User: A tyrosine sits among alanines and leucines on the helical face of my target, near a run of acidic residues. The protein is Doc, the death on curing toxin, from a Campylobacterota bacterium, and the binder is a nanobody.

Target: MNKIIFSKNATDALLSQASYIYQLTLDVNKADIYLDEMEDYIRNTLRIYPNIGRPAPELGLNIRKLVYKRYSILYRIENIQIEILSIYRENLPNI

Starting nanobody: QVQLQESGGGLVQAGGSLRLSCTYSGQIFGISAIGWFRQAPGKERETVATISMSDGSTQYADAVKGRFTISRDNAKDTVYLEMNSLKPEDTAVYYCASITRPRKGTEYDNWGQGTQVTVSS

Predicted complex (target, then binder):
Amino acid sequence: MNKIIFSKNATDALLSQASYIYQLTLDVNKADIYLDEMEDYIRNTLRIYPNIGRPAPELGLNIRKLVYKRYSILYRIENIQIEILSIYRENLPNI
Amino acid sequence: QVQLQESGGGLVQAGGSLRLSCTYSGQIFGISAIGWFRQAPGKERETVATISMSDGSTQYADAVKGRFTISRDNAKDTVYLEMNSLKPEDTAVYYCASITRPRKGTEYDNWGQGTQVTVSS
């Protein structure tokens, strides 16, 4: 069973996005719901399907990228640990 | 980090009322839930009431249901515990605690200093 850990960078990204949602909506509940939704999705998906994200070797050793809604989630698998490295808004490809 | 500060404790007669306050500061969105806990001398700490920061759902210990109310005031960054119909058995140090984001489960990992509530017979 893999232990899921959020890096400081990933934690800061989640909290910054929650603050941005609050600034747009003036609704603290919408910001808190975003946080619960993201944490639940990441944990529930990667606990069951740790390899679901595409390999992203261009970003580093053992890095995978999982897309959820408009967010990209970068994570690394090592031994029994999954570390969430970064979370950011995904832009559409220019194709 | 989030910091928690309790206030509003004191001495009250049985049947009386008190309102405890838990003011939180720092990274406010770093909290997924806040709870009130209590510890009487010689006893283990126990859950009194909890509130979810996202949907406002609450849970209460059986011993306080119908007498205590937990609520959140977002404008004041404060969670309250309104305690009514107090009994001598409610005498304890009351602690405010929070679950830090990202969650590692339901474990409360950030604690206030506590406030004494004494209910005299």

How should I read what follows?

Model: All structures and binding outcomes here are computed, not measured. Numbering runs sequentially along each chain, without an antibody scheme. Every mutation is in the nanobody, and each mutant is compared with the template, the best design so far.

User: Take phenylalanine 29 to asparagine, proline 102 to isoleucine and arginine 103 to histidine. Phe29, in CDR1, rests against target Ala18, Ser19, Tyr22, Val28, Ala31 and Leu35. In CDR3, Pro102 meets target Phe6, Thr11 and Glu39, while Arg103 forms salt bridges with target Asp36, Glu39 and Asp40.

Model: Predicted binding is greatly reduced, and no reliable pose emerges. Losing both a hydrophobic ring and a positive charge may be responsible.

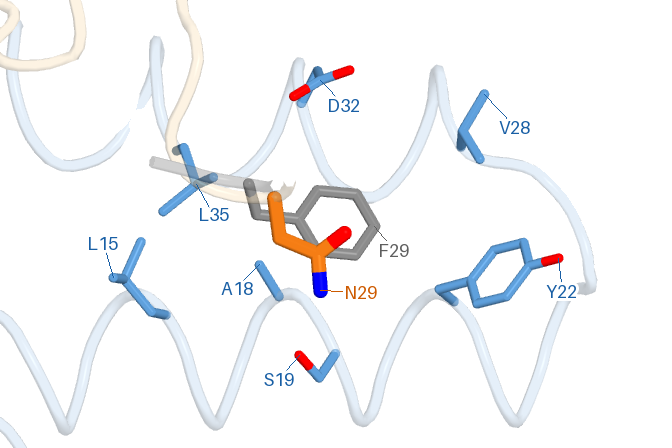
Phenylalanine 29 to asparagine, overlaid on the template pose near Ala18, Tyr22 and Leu35, with the old side chain gray, the new one orange and target residues blue. Only one of the repeated predictions is pictured each time, with dashes for its possible hydrogen bonds; the description keeps to bonds found in a majority of the models.

User: What about methionine 53 to glutamine, serine 54 to threonine and arginine 103 to tryptophan? In CDR2, Met53 grazes target Asn29 and Asp32; Ser54 touches target Asp32 and Ile33 and hydrogen-bonds to Asp36.

Model: Predicted binding is reduced, with an uncertain pose. Tryptophan cannot replace arginine's salt bridges, though any of these mutations could contribute.

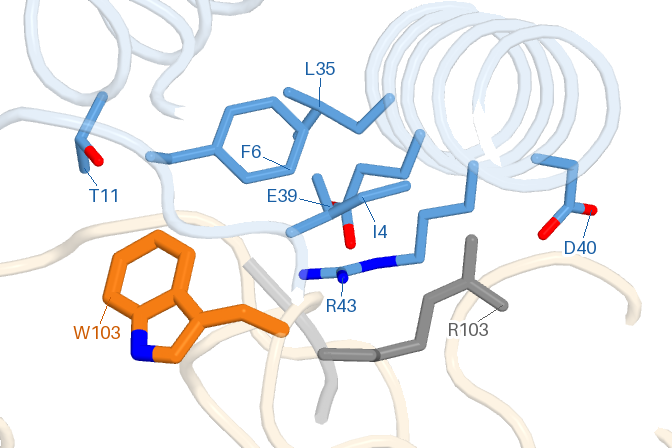
Arginine 103 to tryptophan, overlaid on the template pose near target Glu39, Asp40 and Arg43.

User: And serine 54 to tyrosine with arginine 103 to histidine, where both old residues reach target Asp36?

Model: This pair greatly reduces predicted binding and leaves the pose unresolved. Tyrosine may crowd the helix, and mostly neutral histidine probably suits the acidic patch less well.

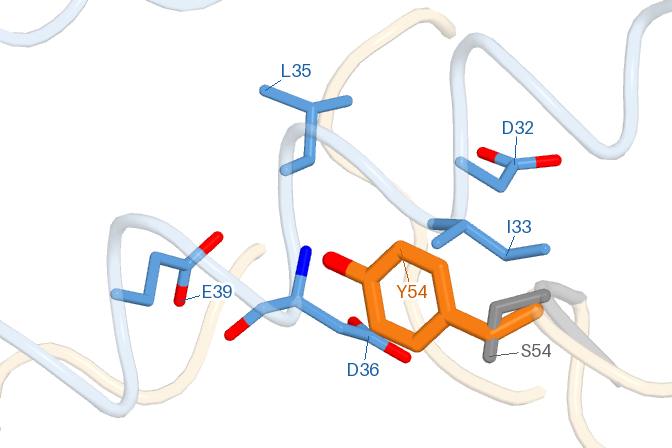
Serine 54 to tyrosine, overlaid on the template pose near target Asp32, Ile33 and Asp36.

User: Consider phenylalanine 29 to valine and proline 102 to arginine, at the contacts with target Tyr22 and Phe6 respectively.

Model: Predicted binding is sharply reduced, without a dependable pose. Valine may underfill one nonpolar patch while arginine brings charge to another.

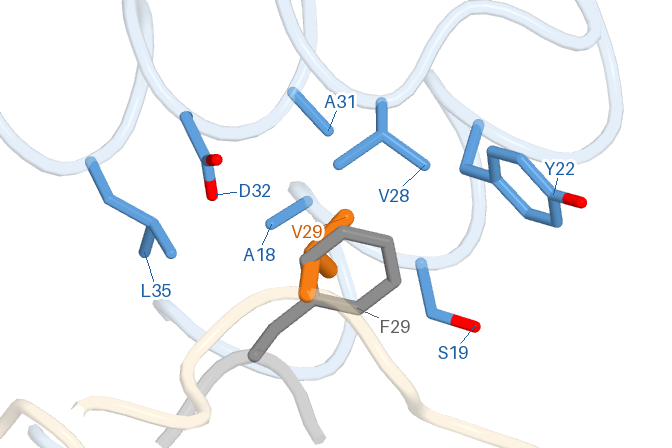
Phenylalanine 29 to valine, near target Ala18, Tyr22 and Val28.

User: How about serine 54 to threonine alone, beside target Asp32, Ile33 and Asp36?

Model: Predicted binding is improved, and this becomes the template. Thr54 only brushes target Asp36, but contacts shift elsewhere. Binder Ile28 meets target Val28, the binder's Gly30 backbone bonds to target Asp32, and binder Arg101 presses against target Asp36. Binder Arg72, Asn74 and Arg103 lose contacts. The added methyl may subtly reseat the loops.

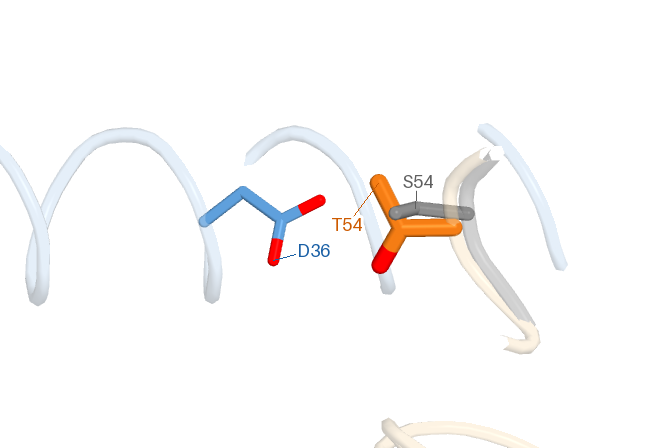
Serine 54 to threonine near target Asp36, with the old binder overlaid on the new pose.

User: Try proline 102 to phenylalanine. The proline now touches target Phe6, Thr11, Leu14 and Glu39.

Model: The mutation reduces predicted binding. The ring keeps those partners and adds target Leu35, and binder Arg103 gains a salt bridge with target Asp12, so the contacts don't explain the loss.

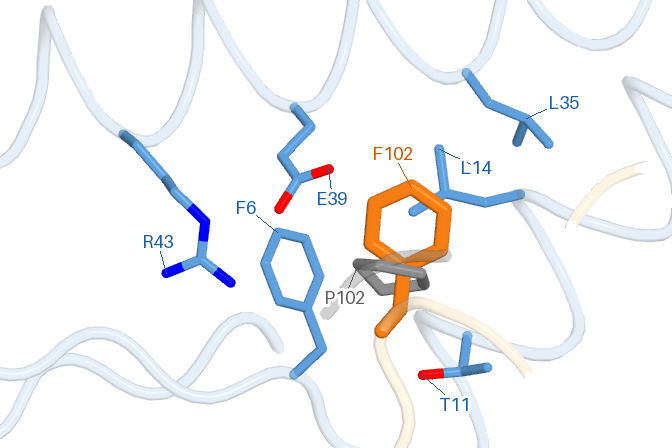
Proline 102 to phenylalanine, near target Phe6, Leu14 and Leu35.

User: What does phenylalanine 29 to lysine do? The ring lies against target Ala18, Ser19, Tyr22 and Ala31.

Model: Predicted binding is greatly reduced, and the pose is unreliable. This mutation stands alone, so position 29 matters: a flexible, charged chain probably cannot cover that mostly nonpolar surface as a ring does.

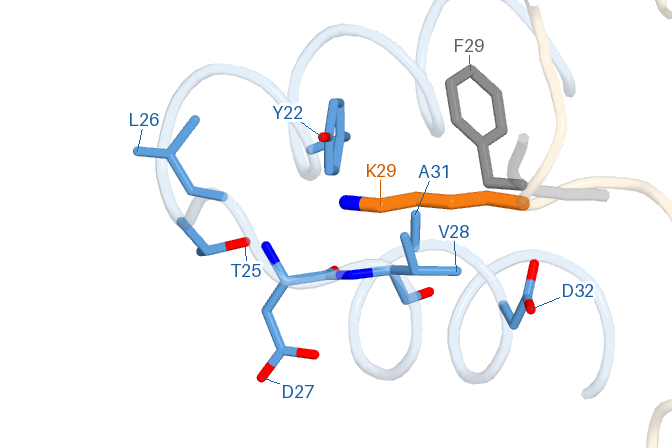
Phenylalanine 29 to lysine, overlaid on the template pose near target Tyr22, Val28 and Ala31.

User: Suppose we combine aspartate 55 to glycine, proline 102 to phenylalanine and tyrosine 108 to phenylalanine. Pro102 sits by target Phe6 and Leu14; Asp55 in CDR2 and Tyr108 in CDR3 have no steady partners.

Model: Together they improve predicted binding, and all three enter the template. Gly55 makes a backbone hydrogen bond to target Asn29. Phe102 meets target Phe6, Leu14, Leu35 and Glu39, also bonding to Glu39 through the backbone, while Phe108 stays off the interface. Binder Arg72 regains its salt bridge with target Asp32, and the recent Ile28 and Gly30 contacts disappear.

Since Phe102 alone was unfavorable, its companions seem to matter. Removing Asp55 may ease repulsion from the acidic helix.

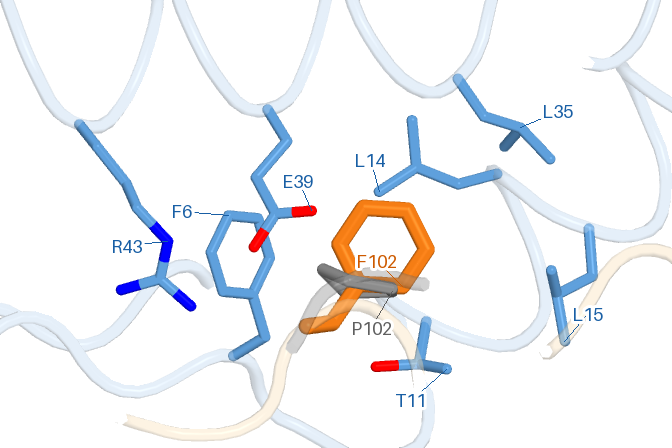
Proline 102 to phenylalanine, near target Phe6, Leu14, Leu35 and Glu39.

User: Neither Ser52 in CDR2 nor Gly105 in CDR3 steadily touches the target. What of serine 52 to arginine with glycine 105 to tryptophan?

Model: Predicted binding is improved, so the template takes both. Arg52 just reaches target Asp36, and Trp105 has no steady partner. Extra positive charge near the acidic helix may help, but the contacts explain little.

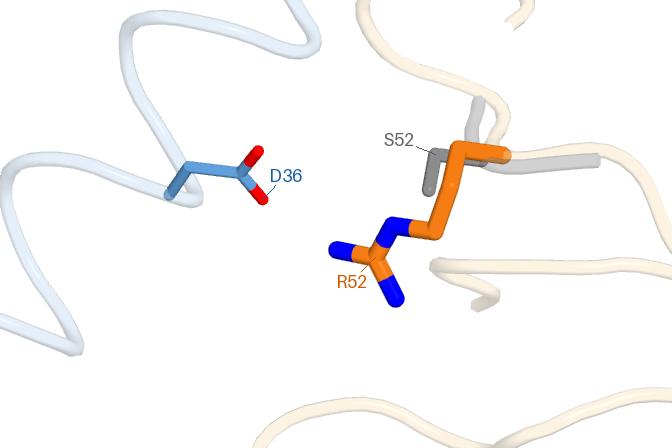
Serine 52 to arginine, near target Asp36.

User: Now glutamine 27 to methionine, phenylalanine 29 to serine and lysine 104 to glutamate. Gln27 in CDR1 skims target Leu15, Phe29 covers the Tyr22 patch, and Lys104 in CDR3 lies against the like-charged target Lys3.

Model: For this mutant, predicted binding is reduced. Glu104 forms a salt bridge with target Lys3, but Met27 has no steady contact and Ser29 only grazes target Leu15 and Leu35. Losing the ring probably outweighs the new charge pair.

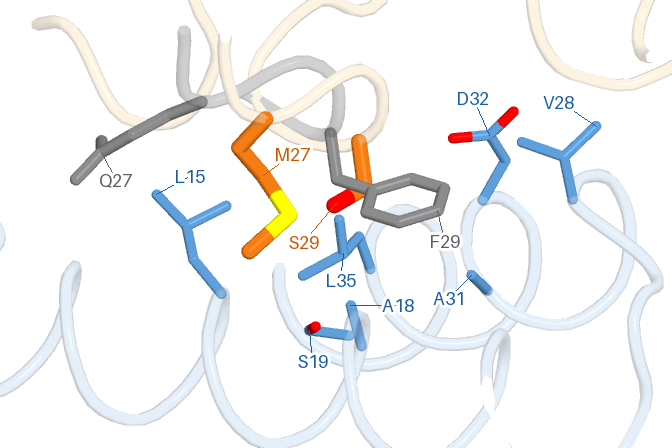
Phenylalanine 29 to serine and glutamine 27 to methionine, near target Leu15, Ala18 and Leu35.

User: And phenylalanine 102 to leucine, against target Phe6, Leu14, Leu35 and Glu39?

Model: Leucine reduces predicted binding. It keeps the backbone bond and gains target Thr11 but loses Leu35, suggesting that the ring spans this patch better in the current template.

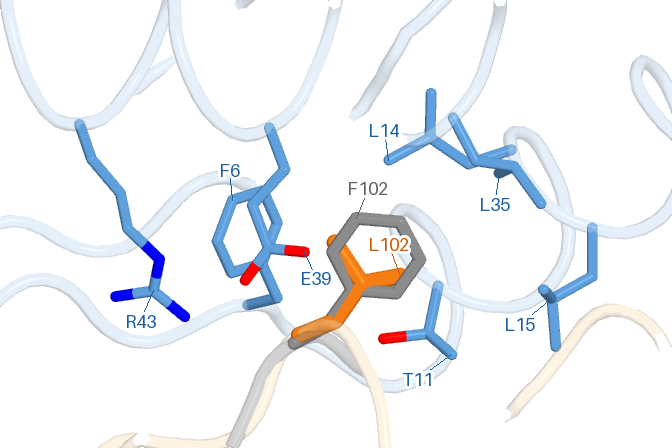
Phenylalanine 102 to leucine, near target Phe6, Thr11, Leu14 and Leu35.

User: Take methionine 53 to leucine with arginine 101 to serine. Met53 skims target Asn29 and Asp32. Arg101, in CDR3, makes salt bridges with target Asp32 and Asp36 and leans on Leu35.

Model: Predicted binding is heavily reduced, and no trustworthy pose appears. The lost salt bridges are the likelier cause, although the mutations are not separated.

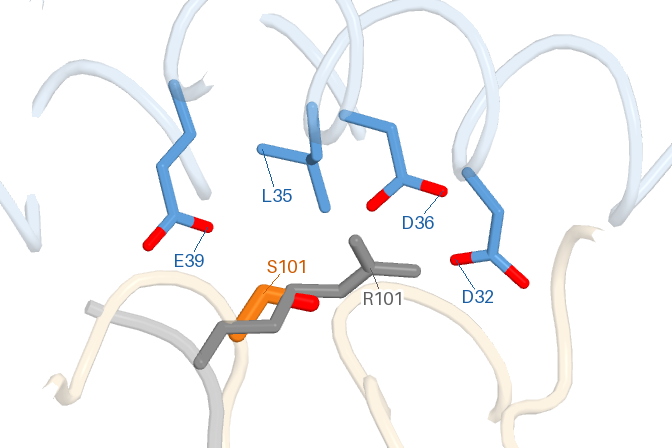
Arginine 101 to serine, near target Asp32, Leu35 and Asp36.

User: What about glutamine 27 to tyrosine, at that faint contact with target Leu15?

Model: Predicted binding is reduced. Tyr27 sits more firmly on target Leu15, but binder Lys104 loses its packing against target Lys3. The bulkier residue may shift the nanobody.

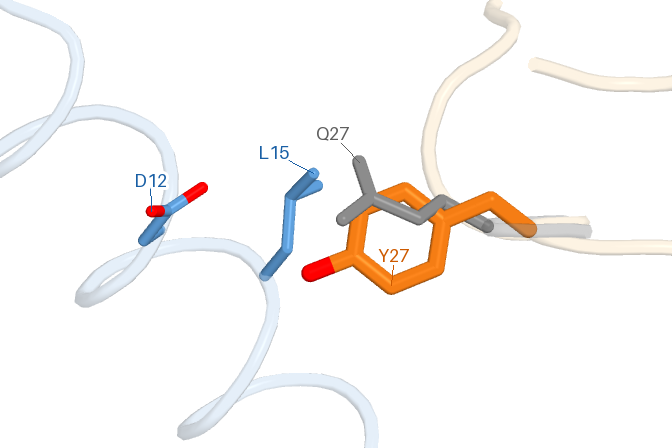
Glutamine 27 to tyrosine, near target Asp12 and Leu15.

User: Consider isoleucine 31 to valine, threonine 54 to serine and arginine 103 to glycine. Ile31 in CDR1 brushes target Asp32. Thr54 now touches target Ile33 and hydrogen-bonds to Asp36 and the Asp32 backbone. Arg103 makes a backbone bond to target Arg43.

Model: The combination reduces predicted binding. Val31 has no steady contact, Ser54 keeps the bond to target Asp36 but not to Asp32, and Gly103 retains the backbone bond. That lost bond, less positive charge or a looser CDR3 could each contribute.

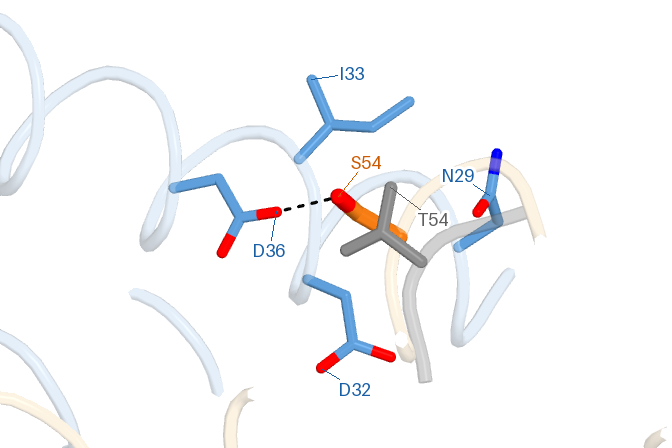
Threonine 54 to serine, near target Asp32, Ile33 and Asp36.

User: And phenylalanine 29 to valine with arginine 52 to aspartate? The old residues touch the target's Tyr22 patch and, lightly, Asp36.

Model: Predicted binding is greatly reduced, leaving the pose in doubt. Valine offers less surface, and aspartate may be repelled by the acidic helix.

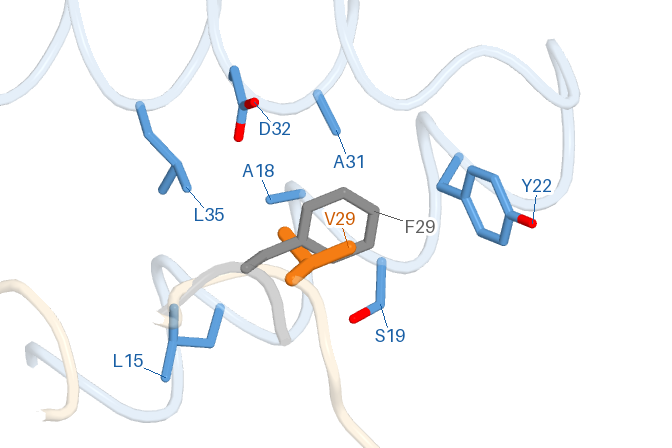
Phenylalanine 29 to valine, near target Ala18, Tyr22 and Leu35.

User: What of phenylalanine 102 to proline with arginine 103 to methionine, where the loop meets target Phe6, Glu39 and Arg43?

Model: A large reduction in predicted binding follows, with no settled pose. Proline served in earlier templates, but here it removes a ring and a backbone hydrogen-bond donor while methionine removes a charge, which may be too much together.

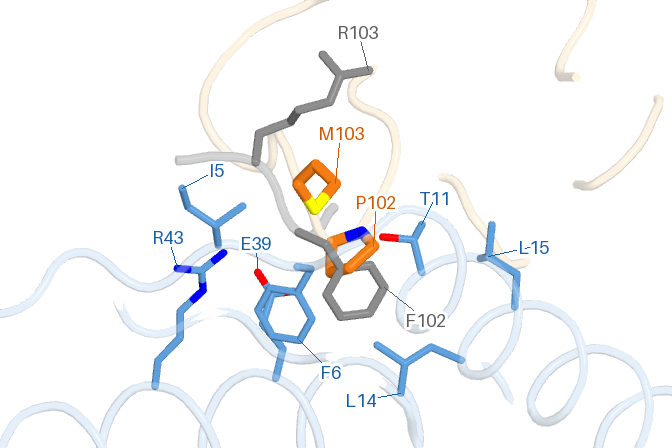
Phenylalanine 102 to proline and arginine 103 to methionine, near target Phe6, Glu39 and Arg43.

User: At those same contacts, try phenylalanine 102 to threonine and arginine 103 to leucine.

Model: Again predicted binding is greatly reduced and the pose uncertain. Threonine probably covers too little of the hydrophobic patch, and leucine offers the nearby acids no charge.

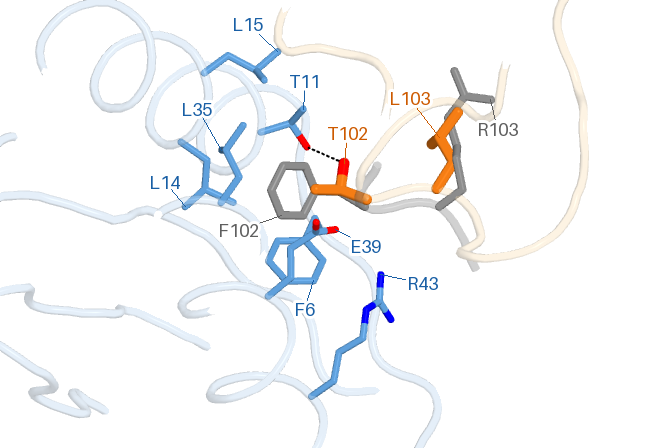
Phenylalanine 102 to threonine and arginine 103 to leucine, near target Phe6, Leu14 and Glu39.

User: How does threonine 54 to methionine fare, given threonine's hydrogen bonds to target Asp32 and Asp36?

Model: It reduces predicted binding sharply. Met54 touches target Asp32, Ile33 and Asp36 but makes neither bond, and the backbone bonds from binder Gly55 and Phe102 vanish too. This spot seems to need a small side chain with a hydroxyl.

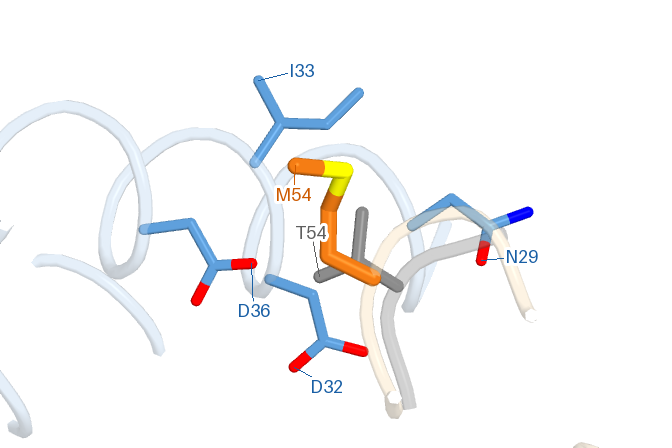
Threonine 54 to methionine, near target Asn29, Asp32, Ile33 and Asp36.

User: Take glutamine 27 to lysine, arginine 52 to histidine and arginine 101 to tyrosine. Gln27 grazes target Leu15, Arg52 grazes target Asp36, and Arg101 pairs with target Asp32 and Asp36.

Model: Predicted binding is greatly reduced. Lys27 and His52 have no steady partners, and Tyr101 lies against target Leu35 and Asp36 without salt bridges. Binder Thr54 also loses its hold on target Asp32 and Ile33. Packing apparently cannot replace charge here, though no mutation is isolated.

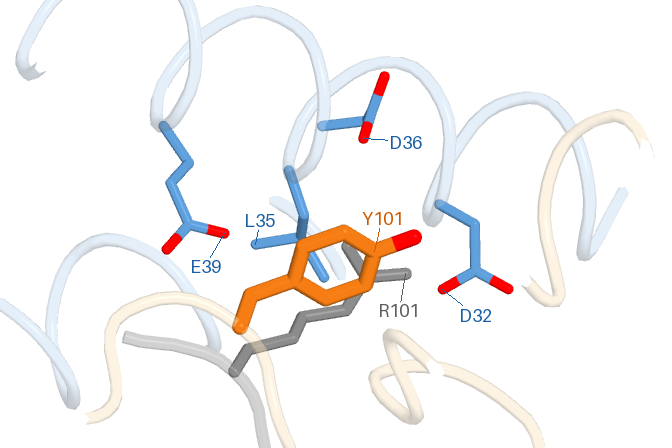
Arginine 101 to tyrosine, near target Asp32, Leu35 and Asp36.

User: Which design comes out best, and what does this target want?

Model: The best carries Arg52, Thr54, Gly55, Phe102, Trp105 and Phe108. Its predicted binding is greatly improved over the start, with a confidently modelled interface.

Final nanobody: QVQLQESGGGLVQAGGSLRLSCTYSGQIFGISAIGWFRQAPGKERETVATIRMTGGSTQYADAVKGRFTISRDNAKDTVYLEMNSLKPEDTAVYYCASITRFRKWTEFDNWGQGTQVTVSS

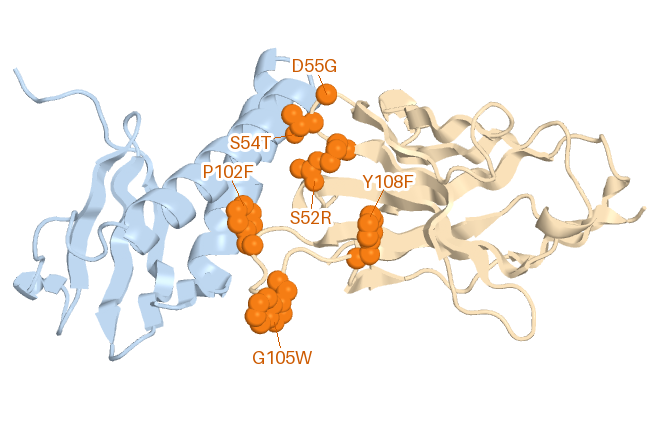
The whole final complex, with the target pale blue, the binder pale orange and side chains that differ from the start as orange spheres.

The predictions favor two aromatic anchors: binder Phe29 on the target's Ala18, Tyr22 and Val28 patch, and binder Phe102 on target Phe6, Leu14 and Leu35, the latter only with its accompanying mutations. Along the acidic helix, they favor binder Arg101 pairing with target Asp32 and Asp36, threonine at 54 for hydrogen bonds, and glycine at 55 beside target Asn29. Arginines at 52 and 103 and the noncontacting Trp105 and Phe108 belong to the favored design, but their separate contributions are unknown.

The predictions argue against small or charged residues at 29, bulk at 54, tyrosine at 27, shrinking Phe102 in this design, and stripping positive charge from the loops facing the target's acids. Extra contacts alone do not guarantee better predicted binding.